Side-chain swaps in a minibinder against PpaX

The target is the phosphoglycolate phosphatase/pyrophosphatase PpaX from Bacillales, taken here as this sequence: MIKSVIFDFDGTLANTLPICYEAFQKVFAKYDNKTLTTEDIHAMFGPSEVGIIRKNLIHQNVEEAIELYYETYLKKHNSLVNRNKEIENMLRTLTDMGVKLGIVTGKARRSLDISLHALHMDHYFHVTITGDDVVHPKPHPEGVEKALSLLEVNSNEAVFVGDSDADIKAGLHANVHTVGVEWLPNYEPVAITTKPHAIFTSPNELIDLV

The starting design is a minibinder of 70 residues: MFRYFDVSDPEDRREYKRFQRDLFRLRKRYAPRFAAAEGRSEEERAALYLEYLAAMDRLYRAHGEYGYGR

The site centres on a target strand, Val127 to Ile129, and the loop from His120 to His126 that precedes it. On one side, a target helix presents Arg109, Asp113, Ile114 and His117, with Leu74 nearby. On the other, the target offers Asp133, Val134, Val135 and a stretch from Glu142 to Glu152 that includes Lys146 and Leu150. The binder meets this mixed polar and nonpolar surface mainly through two helices and its N-terminal loop.

All structures and binding outcomes here are computed predictions, and none rests on experiment. Each mutant is built from and compared with the current lead, initially the starting design, and every swap is in the binder.

Mutant 1. Phe5Asp and Phe24Thr replace two aromatic residues. Loop residue Phe5 lies against target Lys146 and hydrogen-bonds to it through the backbone, while Phe24, in helix 1, rests on target Phe125 and His126. Together the swaps are predicted to weaken binding greatly, and the lead stands. The mutant cannot be placed reliably on the target. Lost nonpolar packing is a likely cause, though neither swap can be singled out.

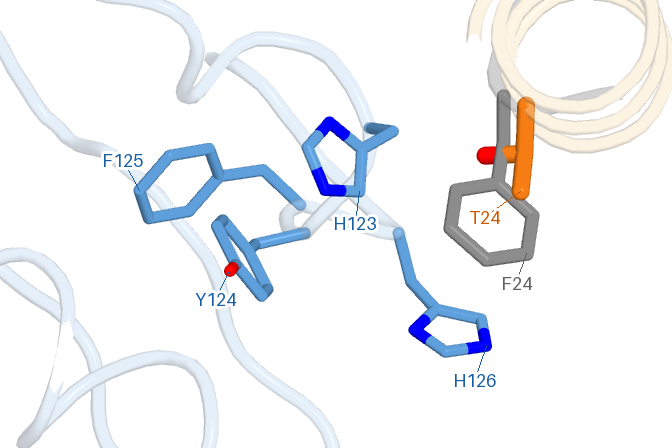
Phe24Thr, overlaid on the earlier pose beside target His123, Tyr124, Phe125 and His126, with the old side chain gray, the new one orange and target residues blue. Only one of the repeated predictions is pictured each time, with dashes for its possible hydrogen bonds; the description keeps to bonds found in a majority of the models.

Mutant 2. Val7Phe enlarges a loop residue that touches target Lys146, and Gly69Leu alters one with no lasting target contact. If the binder takes on both, its engagement is expected to be about the same, and neither is kept. Phe7 also reaches target Ser149 and Leu150, Leu69 stays clear, and binder Lys17 stops packing against target Glu152. The extra contact apparently brings little net benefit.

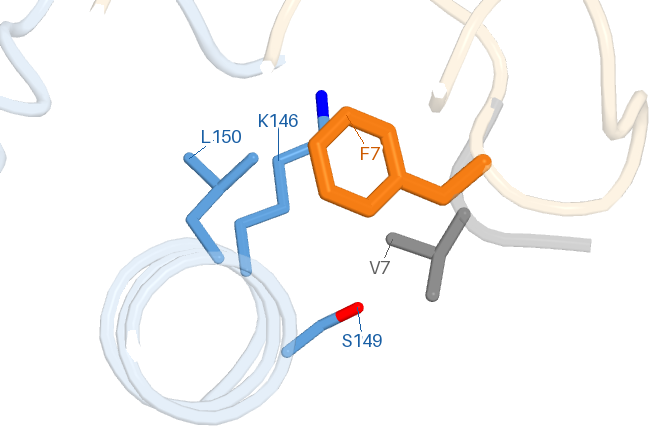
Val7Phe beside target Lys146, Ser149 and Leu150.

Mutant 3. Tyr49Leu shortens a helix 2 residue that lies against target Leu74 and His117. With leucine in place, the binder is predicted to bind worse, and the swap is dropped. Leu49 keeps His117 but loses Leu74, suggesting that a short, branched side chain cannot span this patch.

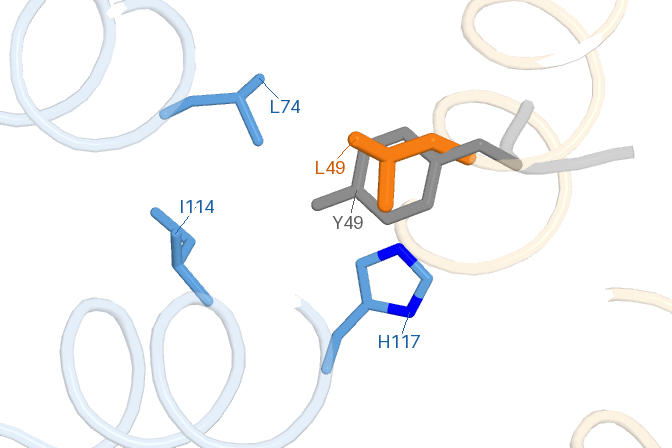
Tyr49Leu with target Leu74, Ile114 and His117.

Mutant 4. Lys28Tyr puts a ring where a helix 1 lysine leans on target His123. The swap leaves predicted affinity about as it is, and the lead is unchanged. Tyr28 meets the same histidine, and binder Arg27 gains a hydrogen bond to target Thr128. The ring and the hydrocarbon stem of lysine seem to serve similarly here.

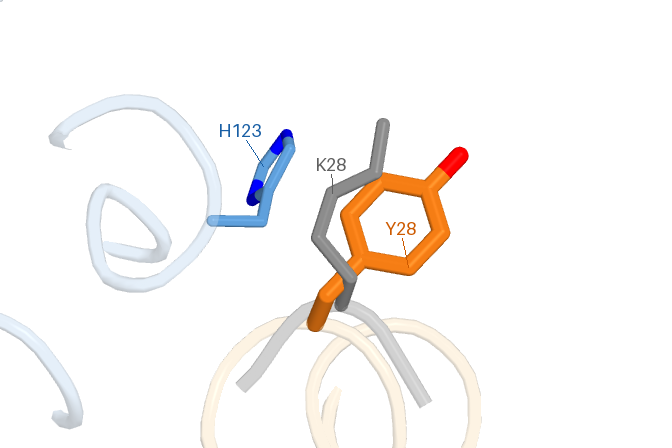
Lys28Tyr next to target His123.

Mutant 5. Gln20Glu and Arg27Asn both lie in helix 1. Gln20 touches target Val127 and hydrogen-bonds to the Thr128 backbone, while Arg27 forms a salt bridge with target Asp113 and contacts Asp122. The pair weakens modelled binding and is set aside. The binder shifts, with Glu20 hydrogen-bonding to target Thr128 and Asn27 to target His117. The salt bridge at position 27 is gone, as is that between binder Lys17 and target Glu152, and the new contacts probably fail to compensate.

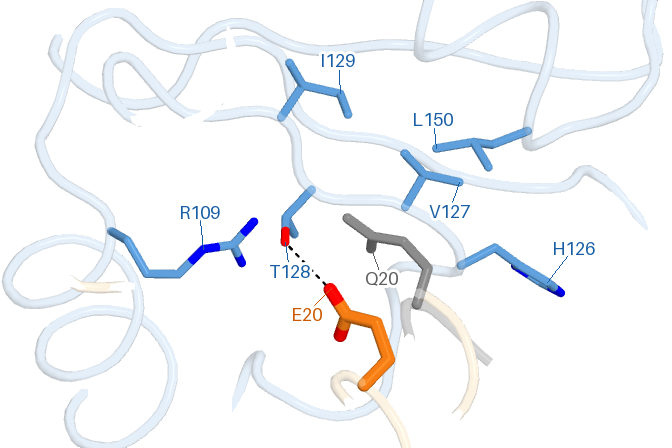
Gln20Glu among target Arg109, His126, Val127, Thr128, Ile129 and Leu150.

Mutant 6. Val7Tyr replaces the loop valine that rests on target Lys146. If the binder takes on this swap, its predicted engagement is essentially preserved, and the lead keeps valine. Tyr7 rests on the same lysine, so its larger ring and hydroxyl appear to add little.

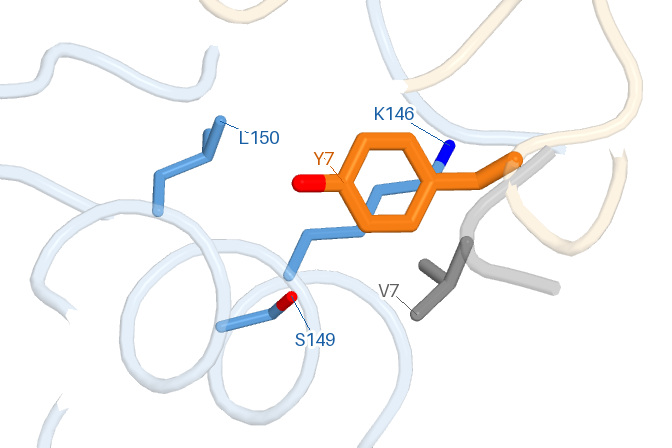
Val7Tyr near target Lys146, Ser149 and Leu150.

Mutant 7. Leu23Tyr enlarges a helix 1 residue that only grazes target Thr128. With tyrosine in place, the binder is computed to bind far worse, and leucine stays. Tyr23 contacts target Arg109 and hydrogen-bonds to Asp113, but the binder moves. Its N-terminus gains contacts, while its Gln20 leaves target Val127 and its Lys28 and Ala31 leave target His123. The ring may fit only by displacing the helix.

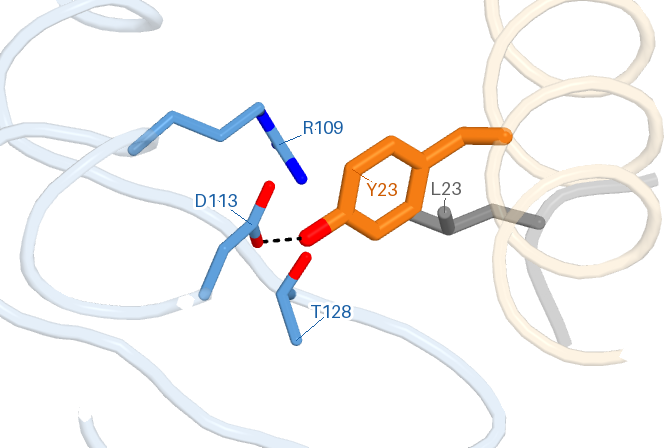
Leu23Tyr with target Arg109, Asp113 and Thr128.

Mutant 8. Tyr16Phe removes the hydroxyl from a helix 1 residue that hydrogen-bonds to target Arg109 and Asp133 and touches Leu150. The swap improves predicted affinity, and this mutant becomes the current lead. Phe16 settles against target Ile129, Asp133 and Leu150, and binder Gln20 now reaches that leucine too. A buried hydroxyl must give up its bonds to water, so its interface hydrogen bonds may be worth less than the packing available without it.

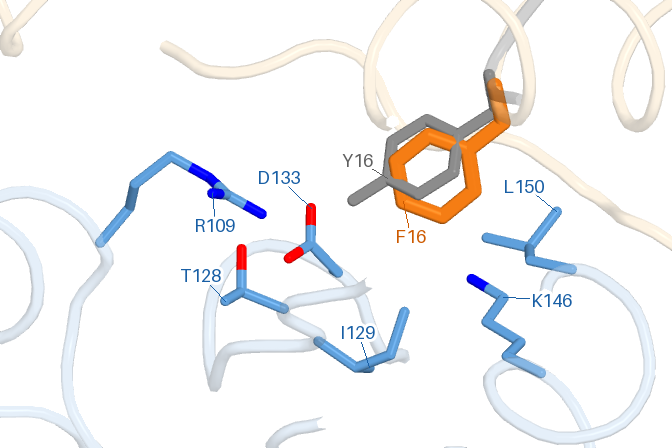
Tyr16Phe among target Arg109, Thr128, Ile129, Asp133, Lys146 and Leu150.

Mutant 9. Tyr60Ile changes a helix 2 residue that lies along target Arg109 and hydrogen-bonds to Asp113. This swap in the binder is predicted to weaken binding and is not kept. Ile60 merely brushes the arginine, binder Met56 loses target Asp113, and binder Tyr52 loses its hydrogen bond to target Asp122. Isoleucine probably lacks the reach and polar tip that suit this charged patch.

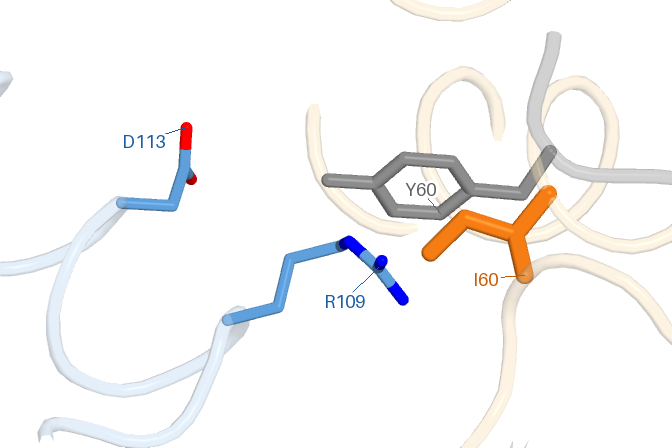
Tyr60Ile beside target Arg109 and Asp113.

Mutant 10. Tyr4Met accompanies Phe24Ser. Loop residue Tyr4 contacts target Asp133, Val134, Val135 and Lys146 and hydrogen-bonds to Glu142, while Phe24 covers target Phe125 and His126. If the binder takes on both, its engagement is expected to be severely impaired, so the lead stands. Met4 retains only the two valines, Ser24 scarcely reaches its partners, and the salt bridge from binder Arg13 to target Glu152 disappears. Thinner packing at either position could be responsible.

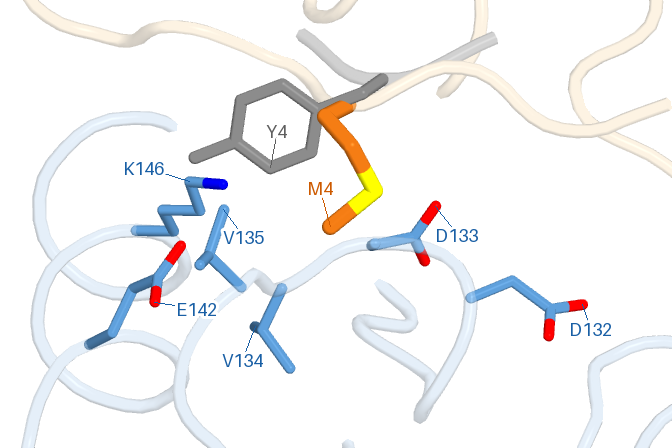
Tyr4Met with target Asp132, Asp133, Val134, Val135, Glu142 and Lys146.

Mutant 11. Val7Thr introduces a hydroxyl into the loop residue touching target Lys146. With threonine in place, the binder is predicted to bind about as well, and the swap is not adopted. The lysine contact persists. Taken with the aromatic swaps here, this suggests a position tolerant of both size and polarity.

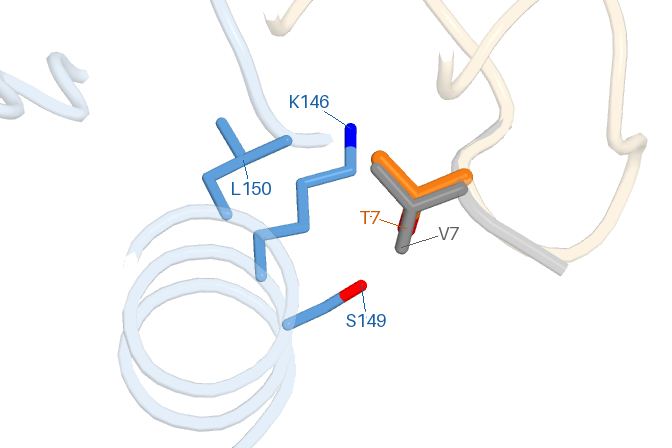
Val7Thr beside target Lys146, Ser149 and Leu150.

Mutant 12. Gln20Phe and Phe24Glu alter successive turns of helix 1. Gln20 touches target Val127 and Leu150 and hydrogen-bonds to the Thr128 backbone, and Phe24 sits on target Phe125 and His126. The pair sharply weakens predicted affinity and is discarded. No dependable bound arrangement emerges. A phenyl ring cannot replace the amide's hydrogen bond, and glutamate is costly to bury, so either swap may contribute.

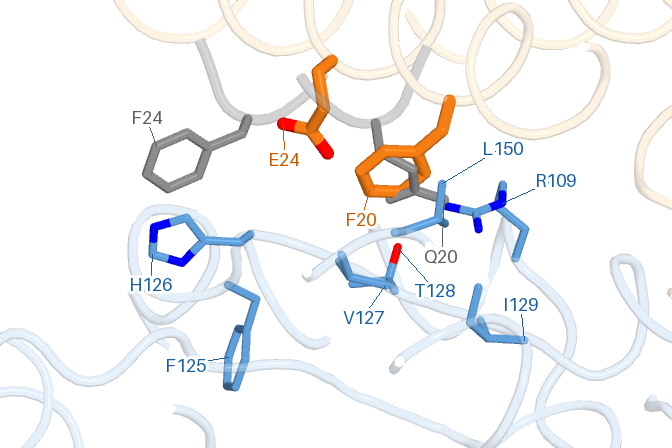
Gln20Phe and Phe24Glu with target Arg109, Phe125 through Ile129, and Leu150.

Mutant 13. Tyr49Met and Met56Gln both lie in helix 2, where Tyr49 contacts target Leu74 and His117 and Met56 contacts target Asp113. These swaps strengthen modelled binding, and both join Tyr16Phe in the current lead. Met49 keeps both partners and adds target Ile114. Gln56 hydrogen-bonds to target Asp113 and lies against Arg109, while binder Arg27 trades target Asp122 for Leu116 and Thr128. Flexible methionine may follow the nonpolar surface more closely, and an amide suits a carboxylate, but their contributions cannot be separated.

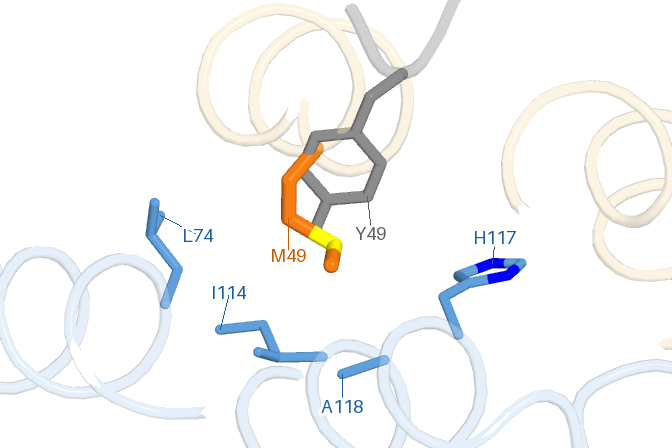
Tyr49Met among target Leu74, Ile114, His117 and Ala118.

Mutant 14. Phe5Tyr adds a hydroxyl to the loop residue whose backbone hydrogen-bonds to target Lys146. If the binder takes on this swap, its engagement is expected to change little, and phenylalanine stays. The bond survives, as is reasonable for one made by the main chain. Binder Val7 gains contact with target Ser149, while binder Gln56 loses target Arg109.

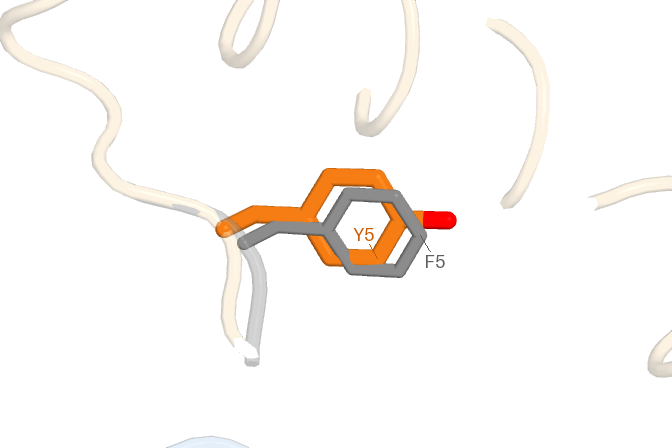
Phe5Tyr, with no target residue near enough to be drawn.

Mutant 15. Arg25Ala, in helix 1, and Tyr66Glu, in the C-terminal loop, change residues that have no persistent target contact. With both in place, the binder is predicted to bind much the same, and neither is carried forward. The new residues also stay off the target, which probably explains the indifference, although binder Val7 picks up target Ser149.

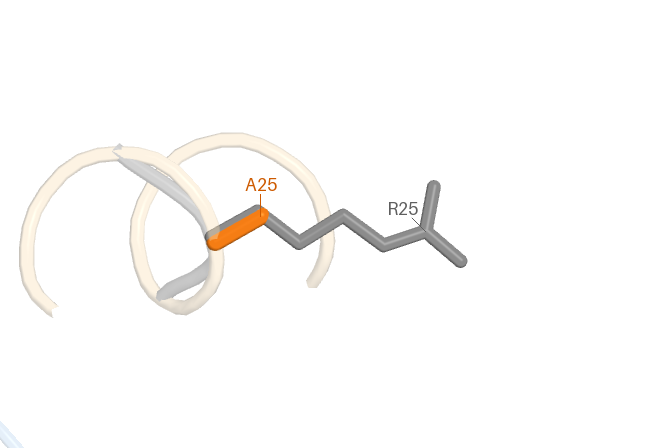
Arg25Ala, with no target residue within drawing range.

Mutant 16. Gln20Tyr and Gln56Tyr replace two amides. Gln20 contacts target Val127, Leu150 and the Thr128 backbone, while Gln56 touches target Arg109 and hydrogen-bonds to Asp113. The pair lowers computed affinity, and both glutamines stay. Tyr20 preserves the old contacts, whereas Tyr56 hydrogen-bonds to Arg109 instead of Asp113. Although binder Phe5 gains packing, hydrogen bonds vanish from binder Tyr4 to target Glu142 and from binder Arg13 to target Ser149. The added bulk may unsettle distant polar contacts.

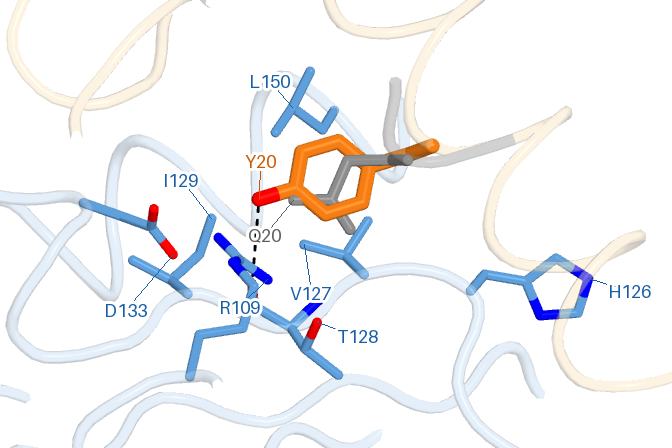
Gln20Tyr with target Arg109, His126 through Ile129, Asp133 and Leu150.

Mutant 17. Met49Phe places a ring where methionine meets target Leu74, Ile114 and His117. This swap in the binder is predicted to weaken binding greatly, and methionine is retained. Phe49 touches the same residues, but binder Gln20 loses target Leu150, and binder Arg27 moves its packing from target Leu116 and Thr128 to Asp122. A rigid ring may seat the binder differently, though the contacts do not fully explain so large a loss.

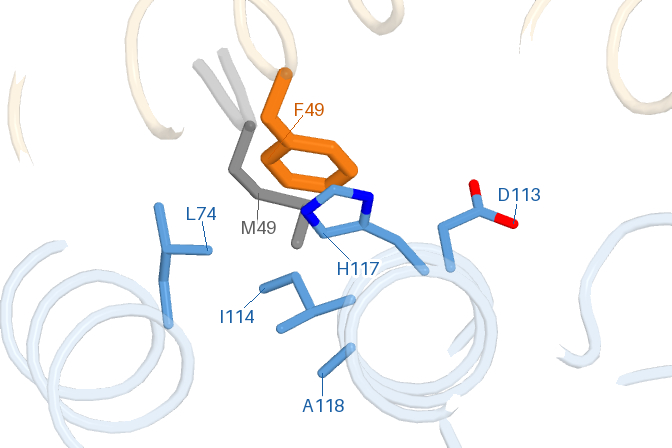
Met49Phe among target Leu74, Asp113, Ile114, His117 and Ala118.

Mutant 18. Tyr66Glu, now alone, puts a charge on a loop position with no stable target contact. It leaves predicted affinity roughly as it is, and the lead stands. Glu66 finds no partner either, consistent with a position outside the interface, although binder Phe19 loses contact with target Arg109.

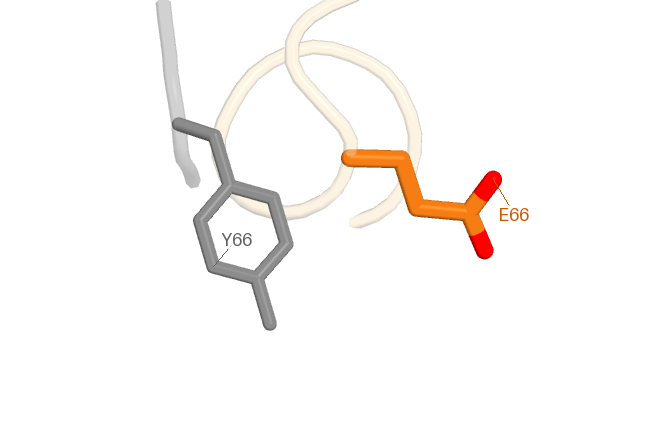
Tyr66Glu, with the old binder overlaid on the new pose and no target residue close enough to draw.

The best design overall is mutant 13, which carries Tyr16Phe, Tyr49Met and Met56Gln. It is predicted to bind far better than the starting design, and its interface is modelled with confidence.

Its sequence is: MFRYFDVSDPEDRREFKRFQRDLFRLRKRYAPRFAAAEGRSEEERAALMLEYLAAQDRLYRAHGEYGYGR

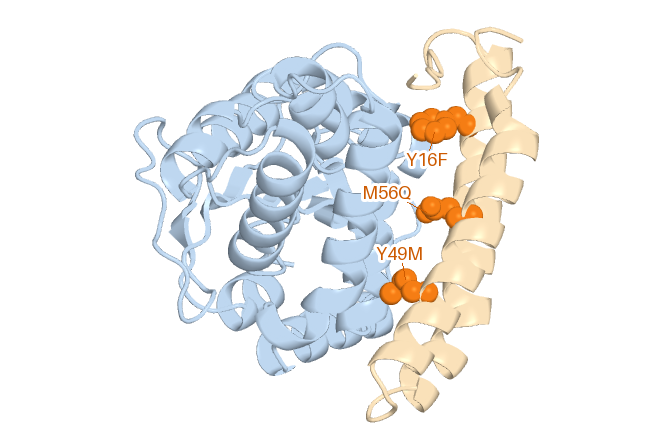
The whole final complex, with the target pale blue, the binder pale orange, and the Tyr16Phe, Tyr49Met and Met56Gln side chains as orange spheres.

On binder helix 1, the predictions favor phenylalanine over tyrosine at position 16, against target Ile129 and Leu150. They also favor keeping Phe24 on target Phe125 and His126, Gln20 at the backbone of target Thr128, and Arg27 paired with target Asp113. The evidence for these three comes only from double swaps, though every mutant lacking Phe24 fares far worse.

On binder helix 2, the favored combination is a flexible, nonpolar methionine at 49, spanning target Leu74, Ile114 and His117, with a glutamine at 56 that hydrogen-bonds to target Asp113. Tyrosine is preferred to isoleucine at 60. On the opposite flank, the best design retains polar links from binder Tyr4 to target Glu142 and from binder Arg13 and Lys17 to target Glu152.

The predictions argue against tyrosine at binder position 23, leucine or phenylalanine at 49, paired tyrosines at 20 and 56, and small polar or acidic residues at 24. Binder positions 7, 25, 28, 66 and 69 accept the swaps tried with little effect, as does position 5 when it stays aromatic. A new contact alone is a poor guide to predicted affinity here, and the favored side chains appear to be those that fit their own patch while leaving the rest of the binder seated.